# Reshaping a nanobody against a VapC toxin

A phenylalanine at the end of a helix, next to an arginine, marks the binding site on this *Sphingomonas* VapC family toxin, part of a type II toxin-antitoxin system. The binder is a 118-residue nanobody.

Target: MIIDTSALVAMFADEPERPRFLLSLSRAQGRLVSAGCWMEFGTVLVRRFGIRTPATVQASFAAALDIQTSPVEERQAAAAALGYATYGRGSGHRACLNFGDCFAYALSKVTGEPLLFKGNDFNHTDLLLAPESAFPR

Starting nanobody: QVQLVESGGGLVQAGGSLRLSCAASGSVSSIRLMGWYRQAPGKQRDFLAVIFREIPPIYADSVKGRFTISRDNAKNTAYLQMNSLKVEDTAVYYCAALSREYKEFIYWGQGTQVTVSS

A model of the two together, with the target as the first chain:
């Protein structure tokens, strides 16, 4: 299970999607976050929650949910670039991925694991989607 | 609209204990997340603790093992039990709440002063 920043924020901030996302994680064999998404999550903790030492809070959150981080390597960078060319902002595609989305896209693409996310950005990509994320139409 | 009122602050000797309370009123059914922060004179507001429904509470390293956050959902009240207090814990303590309607709105209390004397 690959986790996008949007799902991390939803679970941390106790958004309405949190119970479904926690259920999805409870069924997953592994729980993996791109280092790019992990950094983006840390910036949310600083900006929206005033947490000046986000790494400590992130470590506790990861331990509570048994989340592992994955470094961003050349293979992911290549997948991200191709994914952005196909689905990115300005491509004309309805998915309309932004820069941060490309970290989650790339990791899900290279691992072949389903992506957990909030919203609609990934619904029209070629990714395998977690059932709990698919179909808010 | 949510209103938060902190209580339980005061003067305490180092090594002592205090229990802070934060009572929420107004649109309380929209509250999802509650936490505690503090601000010492001339410093930025620092995160202390946040309480979740299904996940263990998260603490700042400076207070971990000494402070305990808890919540009574029936009373819409959060608590901060502060043990082994140090002079460095002297600050104004703020309760914070995040509502379901949250985008960039965090509700804050007016603060309660905690003073730790040696």
């Amino acid at each position: 299970m690959i986790i996008d920043t949007s799902a991390l924020v939803a679970m941390f901030a106790d958004e309405p999607e949190r119970p479904r996302f926690l259920l999805s994680l409870s069924r997953a064999q592994g729980r993996l976050v791109s280092a790019g998404c992990w950094m983006e999550f840390g910036t949310v903790l600083v900006r929206r929650f005033g947490i000046r030492t986000p790494a400590t809070v992130q470590a506790s959150f990861a331990a509570a949910l048994d989340i592992q981080t994955s470094p961003v390597e050349e293979r992911q960078a290549a997948a991200a670039a191709l994914g952005y060319a196909t689905y990115g902002r300005g491509s004309g595609h309805r998915a309309c991925l932004n820069f941060g989305d490309c970290f989650a896209y790339a990791l899900s693409k290279v691992t072949g694991e389903p992506l957990l996310f909030k919203g609609n950005d990934f619904n029209h990509t070629d990714l395998l989607l977690a059932p709990e994320s698919a179909f808010p139409r | 609209q949510v209103q938060l009122v902190e209580s339980g602050g005061g003067l305490v000797q180092a090594g002592g204990s205090l229990r802070l309370s934060c009572a929420a009123s107004g649109s309380v059914s929209s509250i999802r997340l509650m936490g505690w922060y503090r601000q010492a004179p001339g410093k930025q507001r620092d995160f202390l603790a946040v309480i979740f429904r299904e996940i263990p509470p998260i603490y700042a390293d400076s207070v971990k093992g000494r402070f305990t956050i808890s919540r009574d959902n029936a009373k819409n009240t959060a608590y901060l039990q502060m043990n082994s207090l140090k002079v460095e814990d002297t600050a104004v303590y703020y309760c914070a709440a995040l509502s379901r309607e949250y985008k960039e709105f965090i509700y804050w209390g007016q603060g309660t002063q905690v003073t730790v004397s040696s």

Every structure, gain, loss and neutral result described here is computed rather than measured. Numbering is sequential along each chain, and residues belong to the nanobody unless labelled as the target's. Each step modifies the parent, the best design so far.

## 1. Positions 52 and 98

Together, p.Phe52Leu and p.Leu98Tyr are predicted to be helpful. In CDR2, Leu52 retains the contact with target Phe12. In CDR3, Leu98 lay against target Ala13, whereas Tyr98 meets target Phe49 and hydrogen-bonds to target Arg48, plausibly a better use of the position. Leu33 and Ile106 also gain hydrophobic contacts, although Glu54 loses its salt bridge to target Arg18. This design becomes the parent.

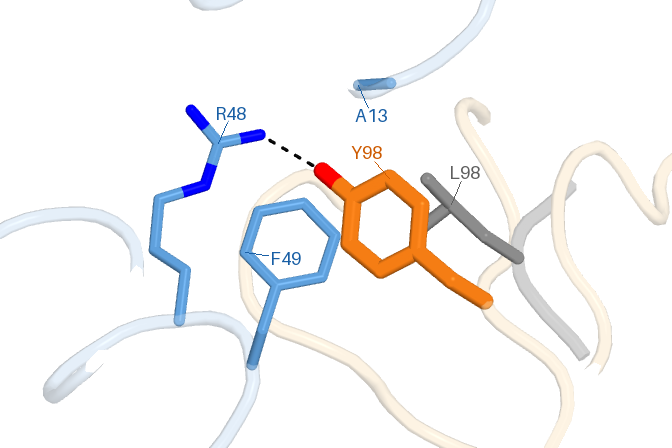
The p.Leu98Tyr substitution beside target Ala13, Arg48 and Phe49, with the old side chain gray, the new one orange and target residues blue. The close-ups each come from a single predicted structure, whose polar contacts are dashed; some don't hold up in repeat predictions, and the text doesn't count them.

## 2. Positions 32 and 98

With p.Arg32Leu and p.Tyr98Phe, predicted affinity is far lower. No reliable binding arrangement emerges. CDR1 gives up a positive charge beside target Asp14, and position 98 loses the hydroxyl available to target Arg48. Either loss could matter.

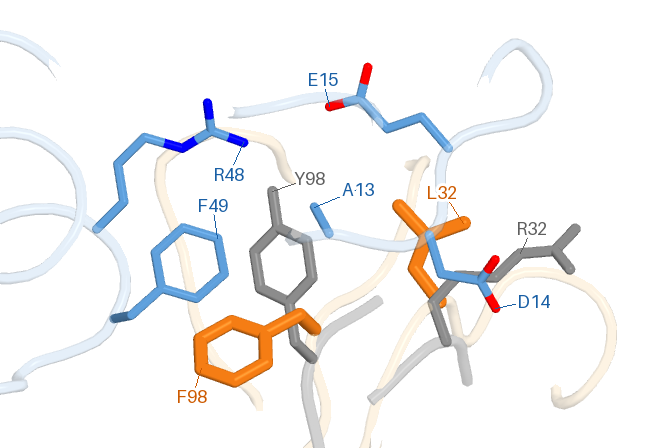
The p.Arg32Leu and p.Tyr98Phe substitutions near target Asp14, Arg48 and Phe49.

## 3. Positions 103 and 104

The CDR3 pair p.Lys103Pro and p.Glu104Asp is predicted to be harmless but brings no gain, so the parent stays. Pro103 preserves the hydrogen bond to target Arg48, which uses the backbone. The shorter acid at 104 moves its salt bridge from target Arg47 to Arg48.

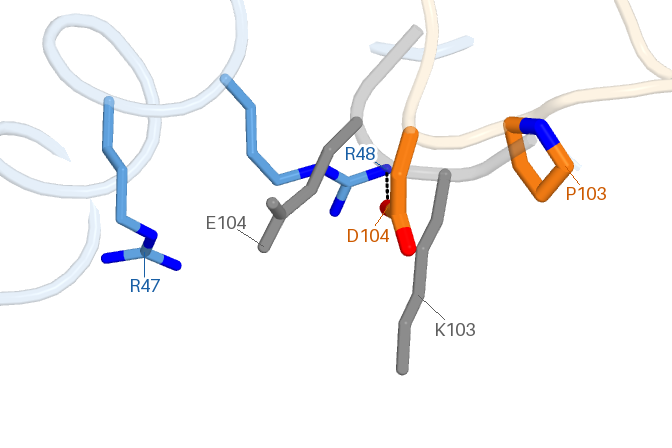
The p.Lys103Pro and p.Glu104Asp substitutions beside target Arg47 and Arg48.

## 4. Positions 55 and 58

Combining p.Ile55Val with p.Ile58Trp is predicted to be severely damaging. The complex cannot be modelled with confidence. Both isoleucines lie in CDR2: Ile55 touches target Arg18 and Leu65, while Ile58 rests on target Val57, Ser60 and Phe61. Tryptophan may crowd that helix, though the shortening at 55 could contribute.

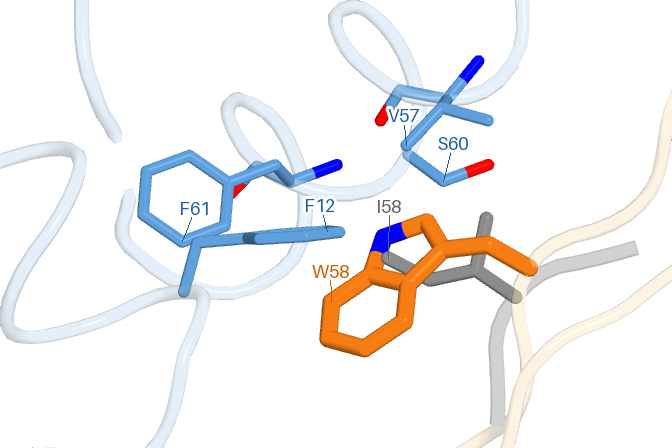
The p.Ile58Trp substitution near target Val57, Ser60 and Phe61.

## 5. Positions 58 and 98

Predicted affinity is much lower with p.Ile58Trp and p.Tyr98Ser. Again the nanobody finds no dependable placement. Serine removes the ring that meets target Phe49, but the recurrence of Trp58 strengthens the suspicion that bulk fits poorly there.

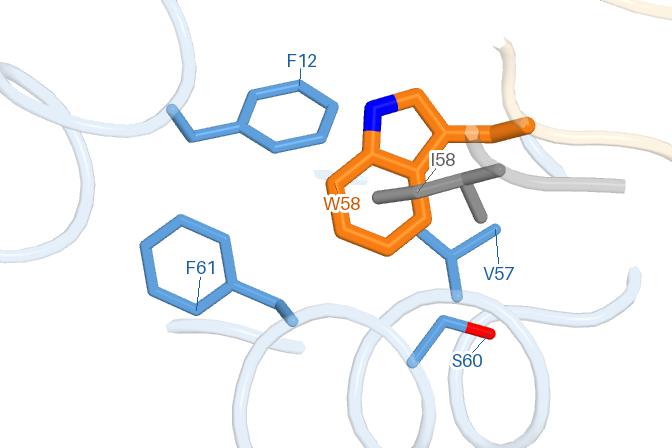
The p.Ile58Trp substitution with target Phe12, Val57, Ser60 and Phe61.

## 6. Positions 52 and 53

The CDR2 substitutions p.Leu52Asn and p.Arg53Tyr are predicted to be harmful. Asn52 exchanges hydrophobic contact with target Phe12 for a hydrogen bond to target Arg18. Arg53 supplied a salt bridge to target Asp14 and a backbone hydrogen bond to target Arg18; Tyr53 merely grazes the aspartate. The new bond apparently cannot repay these losses.

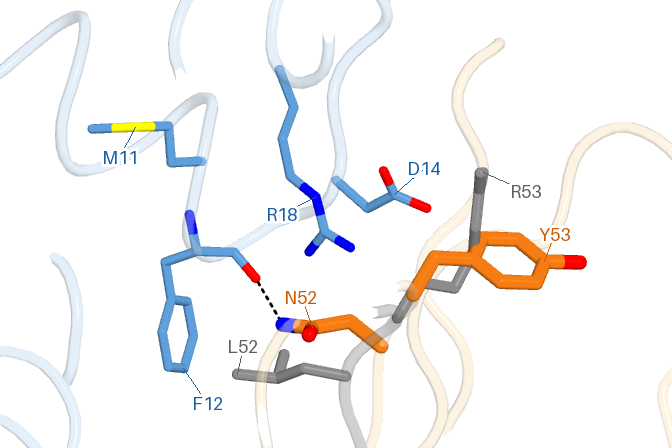
The p.Leu52Asn and p.Arg53Tyr substitutions among target Phe12, Asp14 and Arg18.

## 7. Positions 58 and 104

Introducing p.Ile58Tyr and p.Glu104Trp makes predicted affinity far lower. The binding mode becomes uncertain. Another aromatic ring replaces the compact isoleucine at the target helix, and position 104 loses the charge that paired with target Arg47.

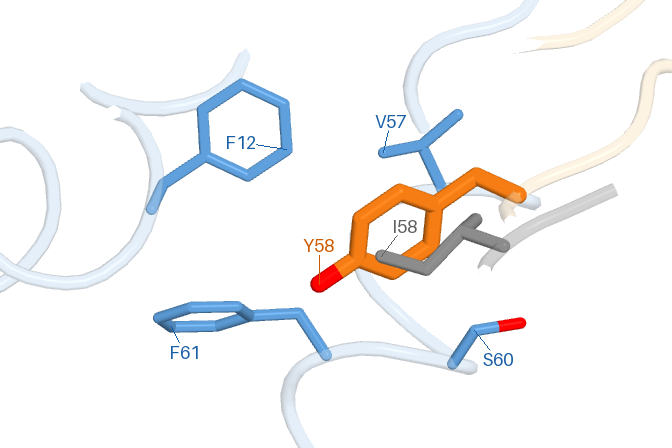
The p.Ile58Tyr substitution near target Val57, Ser60 and Phe61.

## 8. Positions 32 and 104

For p.Arg32Asn with p.Glu104Trp, predicted affinity is lower. Asn32 stays against target Asp14 and hydrogen-bonds to its backbone. Trp104 trades the salt bridge for contacts with target Val9, Arg48 and Phe49, while Tyr98 loses its hydrogen bond. New contacts thus need not mean improvement. Because Trp104 permits a defined complex here, Tyr58 is the likelier culprit in step 7.

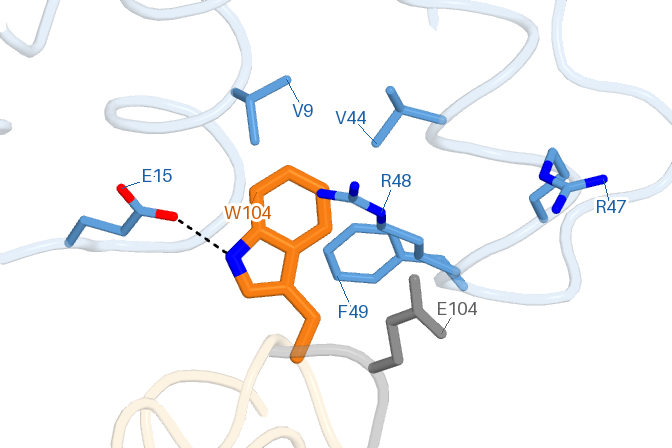
The p.Glu104Trp substitution near target Val9, Arg47, Arg48 and Phe49.

## 9. Positions 33 and 98

The enlargements p.Leu33Phe and p.Tyr98Trp are predicted to be very harmful. In CDR1, Phe33 keeps target Ala13 and Phe49 but loses Phe12. Trp98 still meets target Phe49 without bonding to Arg48, and Ile106 loses its contact with that phenylalanine. The larger rings probably disturb a closely fitted cluster.

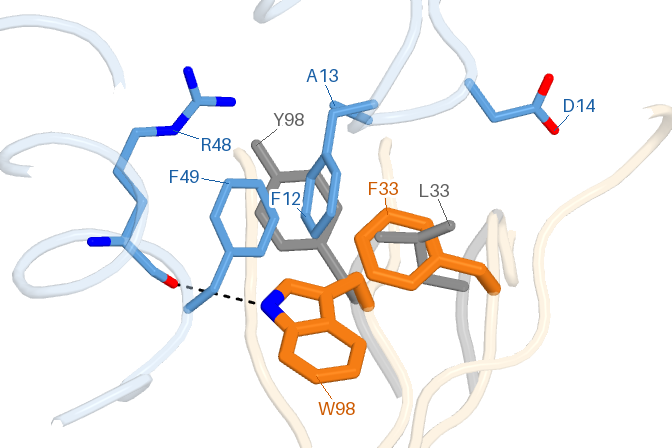
The p.Leu33Phe and p.Tyr98Trp substitutions around target Phe12, Ala13, Arg48 and Phe49.

## 10. Positions 32 and 50

Together, p.Arg32Trp and p.Val50Trp are predicted to be highly damaging. No convincing complex forms. Trp32 removes the charge beside target Asp14. Val50, in CDR2, only brushes target Phe12, but a light contact does not guarantee room for tryptophan.

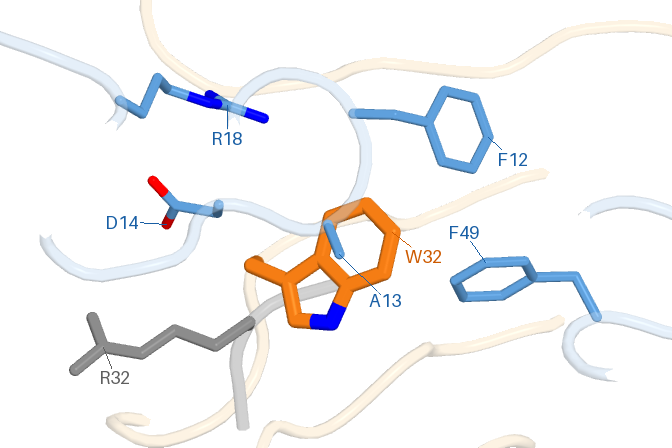
The p.Arg32Trp substitution near target Ala13, Asp14 and Arg18.

## 11. Positions 55 and 104

Predicted affinity is higher with p.Ile55Leu and p.Glu104Asp. Leu55 keeps target Arg18 and Leu65 as partners. Asp104 leaves target Arg47 to lie against Arg48 and form a salt bridge with it, while framework Asp46 pairs with target Arg52. Asp104 brought no net gain in step 3, so leucine's different branching may contribute, though neither substitution is isolated. Both are carried forward.

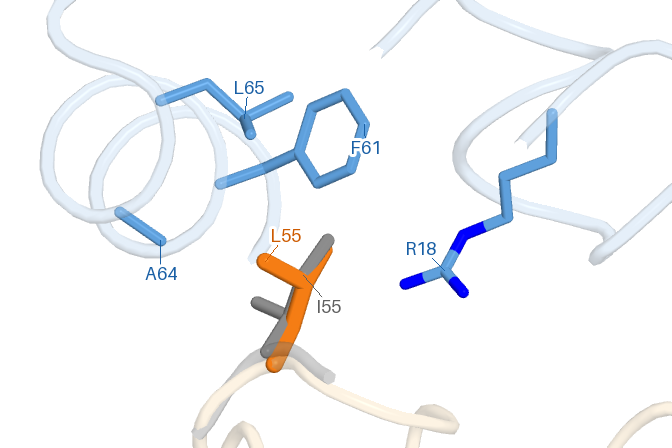
The p.Ile55Leu substitution beside target Arg18 and Leu65.

## 12. Positions 59 and 104

The pair p.Tyr59Phe and p.Asp104Gln is predicted to be tolerated, with no advantage over the parent, which is retained. Either ring at 59, in CDR2, scarcely reaches target Thr56. Gln104 has no lasting target contact, and Leu55 loses target Arg18. The salt bridge at 104 therefore seems dispensable in this setting.

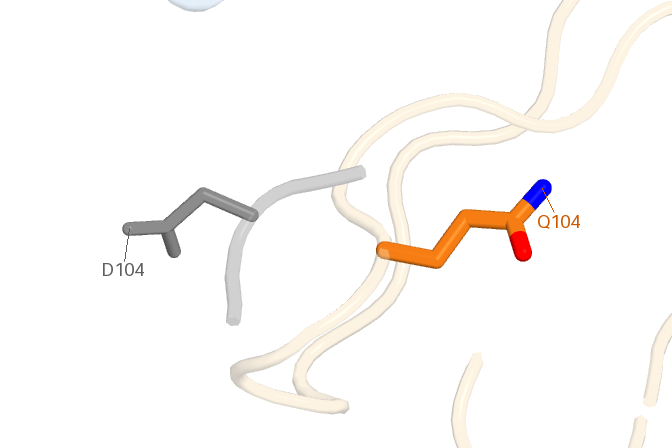
The p.Asp104Gln substitution, with the old binder overlaid on the new pose and no target residue close enough to draw.

## 13. Positions 98 and 102

With p.Tyr98Gly and p.Tyr102Arg, predicted affinity is far lower. Glycine abandons target Arg48 and Phe49; Leu33 also loses target Phe12, and Asp104 its salt bridge. Neither residue at 102, in CDR3, holds a stable target contact, which points toward the missing ring at 98 as the main cause.

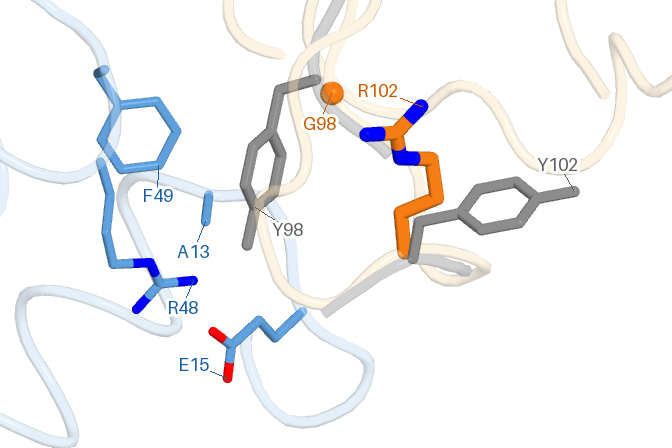
The p.Tyr98Gly and p.Tyr102Arg substitutions, with target Ala13, Arg48 and Phe49.

## 14. Positions 57 and 106

The combination of p.Pro57Asn and p.Ile106Leu is predicted to be advantageous. Position 57 makes no persistent target contact before or after, and Leu106 keeps CDR3 against target Phe49. Elsewhere, Leu52 gains target Phe61 and Pro56 gains target Ala64, while Leu55 loses target Arg18. Removing a proline may let CDR2 settle against the helix. This design is the new parent.

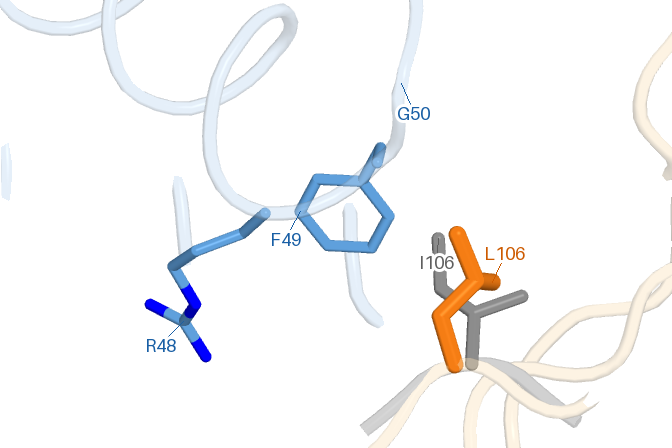
The p.Ile106Leu substitution beside target Arg48, Phe49 and Gly50.

## 15. Positions 98 and 106

Pairing p.Tyr98Pro with p.Leu106Phe is predicted to be strongly harmful. Both positions still touch target Phe49, and Phe106 adds target Arg48, so the contacts do not explain the loss. Proline might strain the base of CDR3.

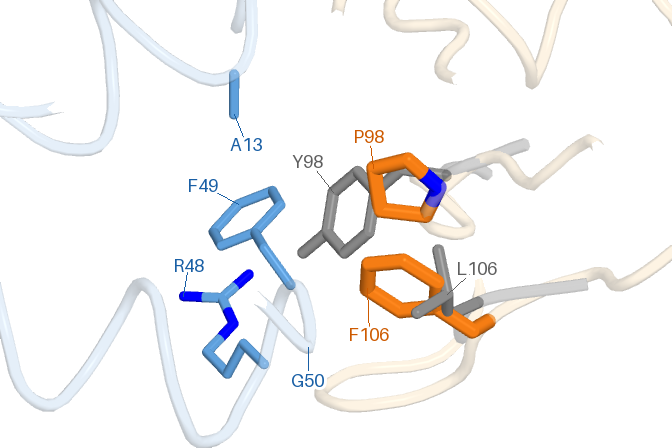
The p.Tyr98Pro and p.Leu106Phe substitutions around target Arg48 and Phe49.

## 16. Positions 56 and 58

Predicted affinity is much lower with p.Pro56Phe and p.Ile58Phe. The model yields no trustworthy complex. Phe56 replaces a small contact with target Ala64, and Phe58 again puts a ring where isoleucine fitted. Crowding along the target helix is a reasonable inference.

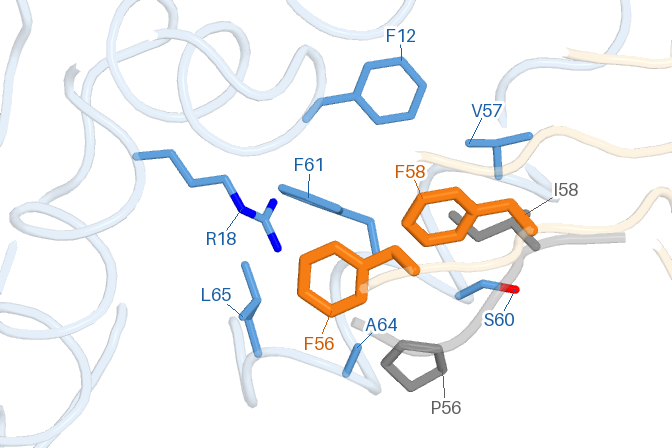
The p.Pro56Phe and p.Ile58Phe substitutions near target Val57, Ser60, Phe61 and Ala64.

## 17. Positions 53 and 98

The substitutions p.Arg53Val and p.Tyr98Ser are predicted to be damaging. Val53 makes a backbone hydrogen bond to target Arg18 but cannot pair with target Asp14, whose backbone Arg32 also releases. Ser98 leaves target Phe49 and only skims Ala13, and Asp104 loses its salt bridge. Gains at Tyr37, Leu55 and Lys103 apparently do not compensate.

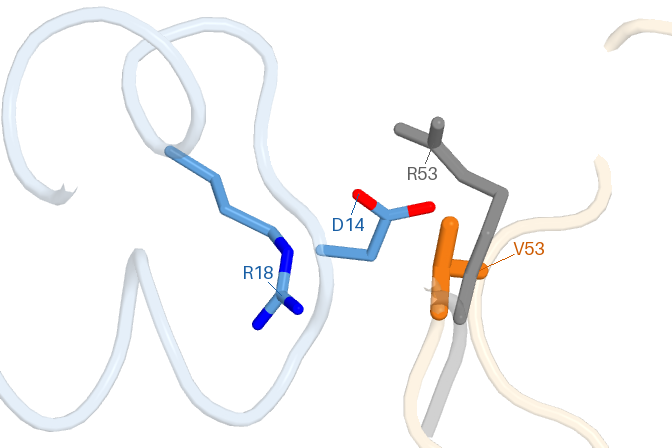
The p.Arg53Val substitution beside target Asp14 and Arg18.

## What this target wants from a binder

The best design comes from step 14 and carries p.Phe52Leu, p.Ile55Leu, p.Pro57Asn, p.Leu98Tyr, p.Glu104Asp and p.Ile106Leu. Its predicted affinity is far higher than at the start, and its interface is modelled with confidence.

Final nanobody: QVQLVESGGGLVQAGGSLRLSCAASGSVSSIRLMGWYRQAPGKQRDFLAVILRELPNIYADSVKGRFTISRDNAKNTAYLQMNSLKVEDTAVYYCAAYSREYKDFLYWGQGTQVTVSS

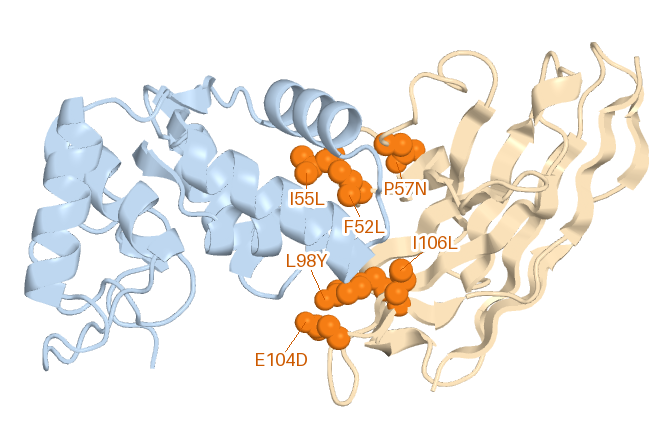
The final complex, with the target pale blue, the nanobody pale orange and side chains that differ from the start as orange spheres.

The predictions favor a hydrophobic cluster of Leu33, Tyr98 and Leu106 around target Phe49. Every design replacing Tyr98 fares worse, although its hydrogen bond is absent from the final model. They also favor modest nonpolar side chains in CDR2: Leu52 against target Phe12 and Phe61, Leu55 against target Leu65, Pro56 against target Ala64, and Ile58 against target Val57, Ser60 and Phe61.

Around these, complementary charges are preferred: Arg32 and Arg53 for target Asp14, Asp46 for target Arg52 and, less critically, Asp104 for target Arg48. The framework adds Phe47 against target Ile51 and Val57, with hydrogen bonds from Tyr37, Gln44 and Asp61; none of these is varied.

The predictions argue against aromatic rings at 58, extra bulk near target Phe12 and Phe49, and removing either arginine beside target Asp14. Because substitutions always come in pairs, the recurring patterns at 58 and 98 deserve the most weight.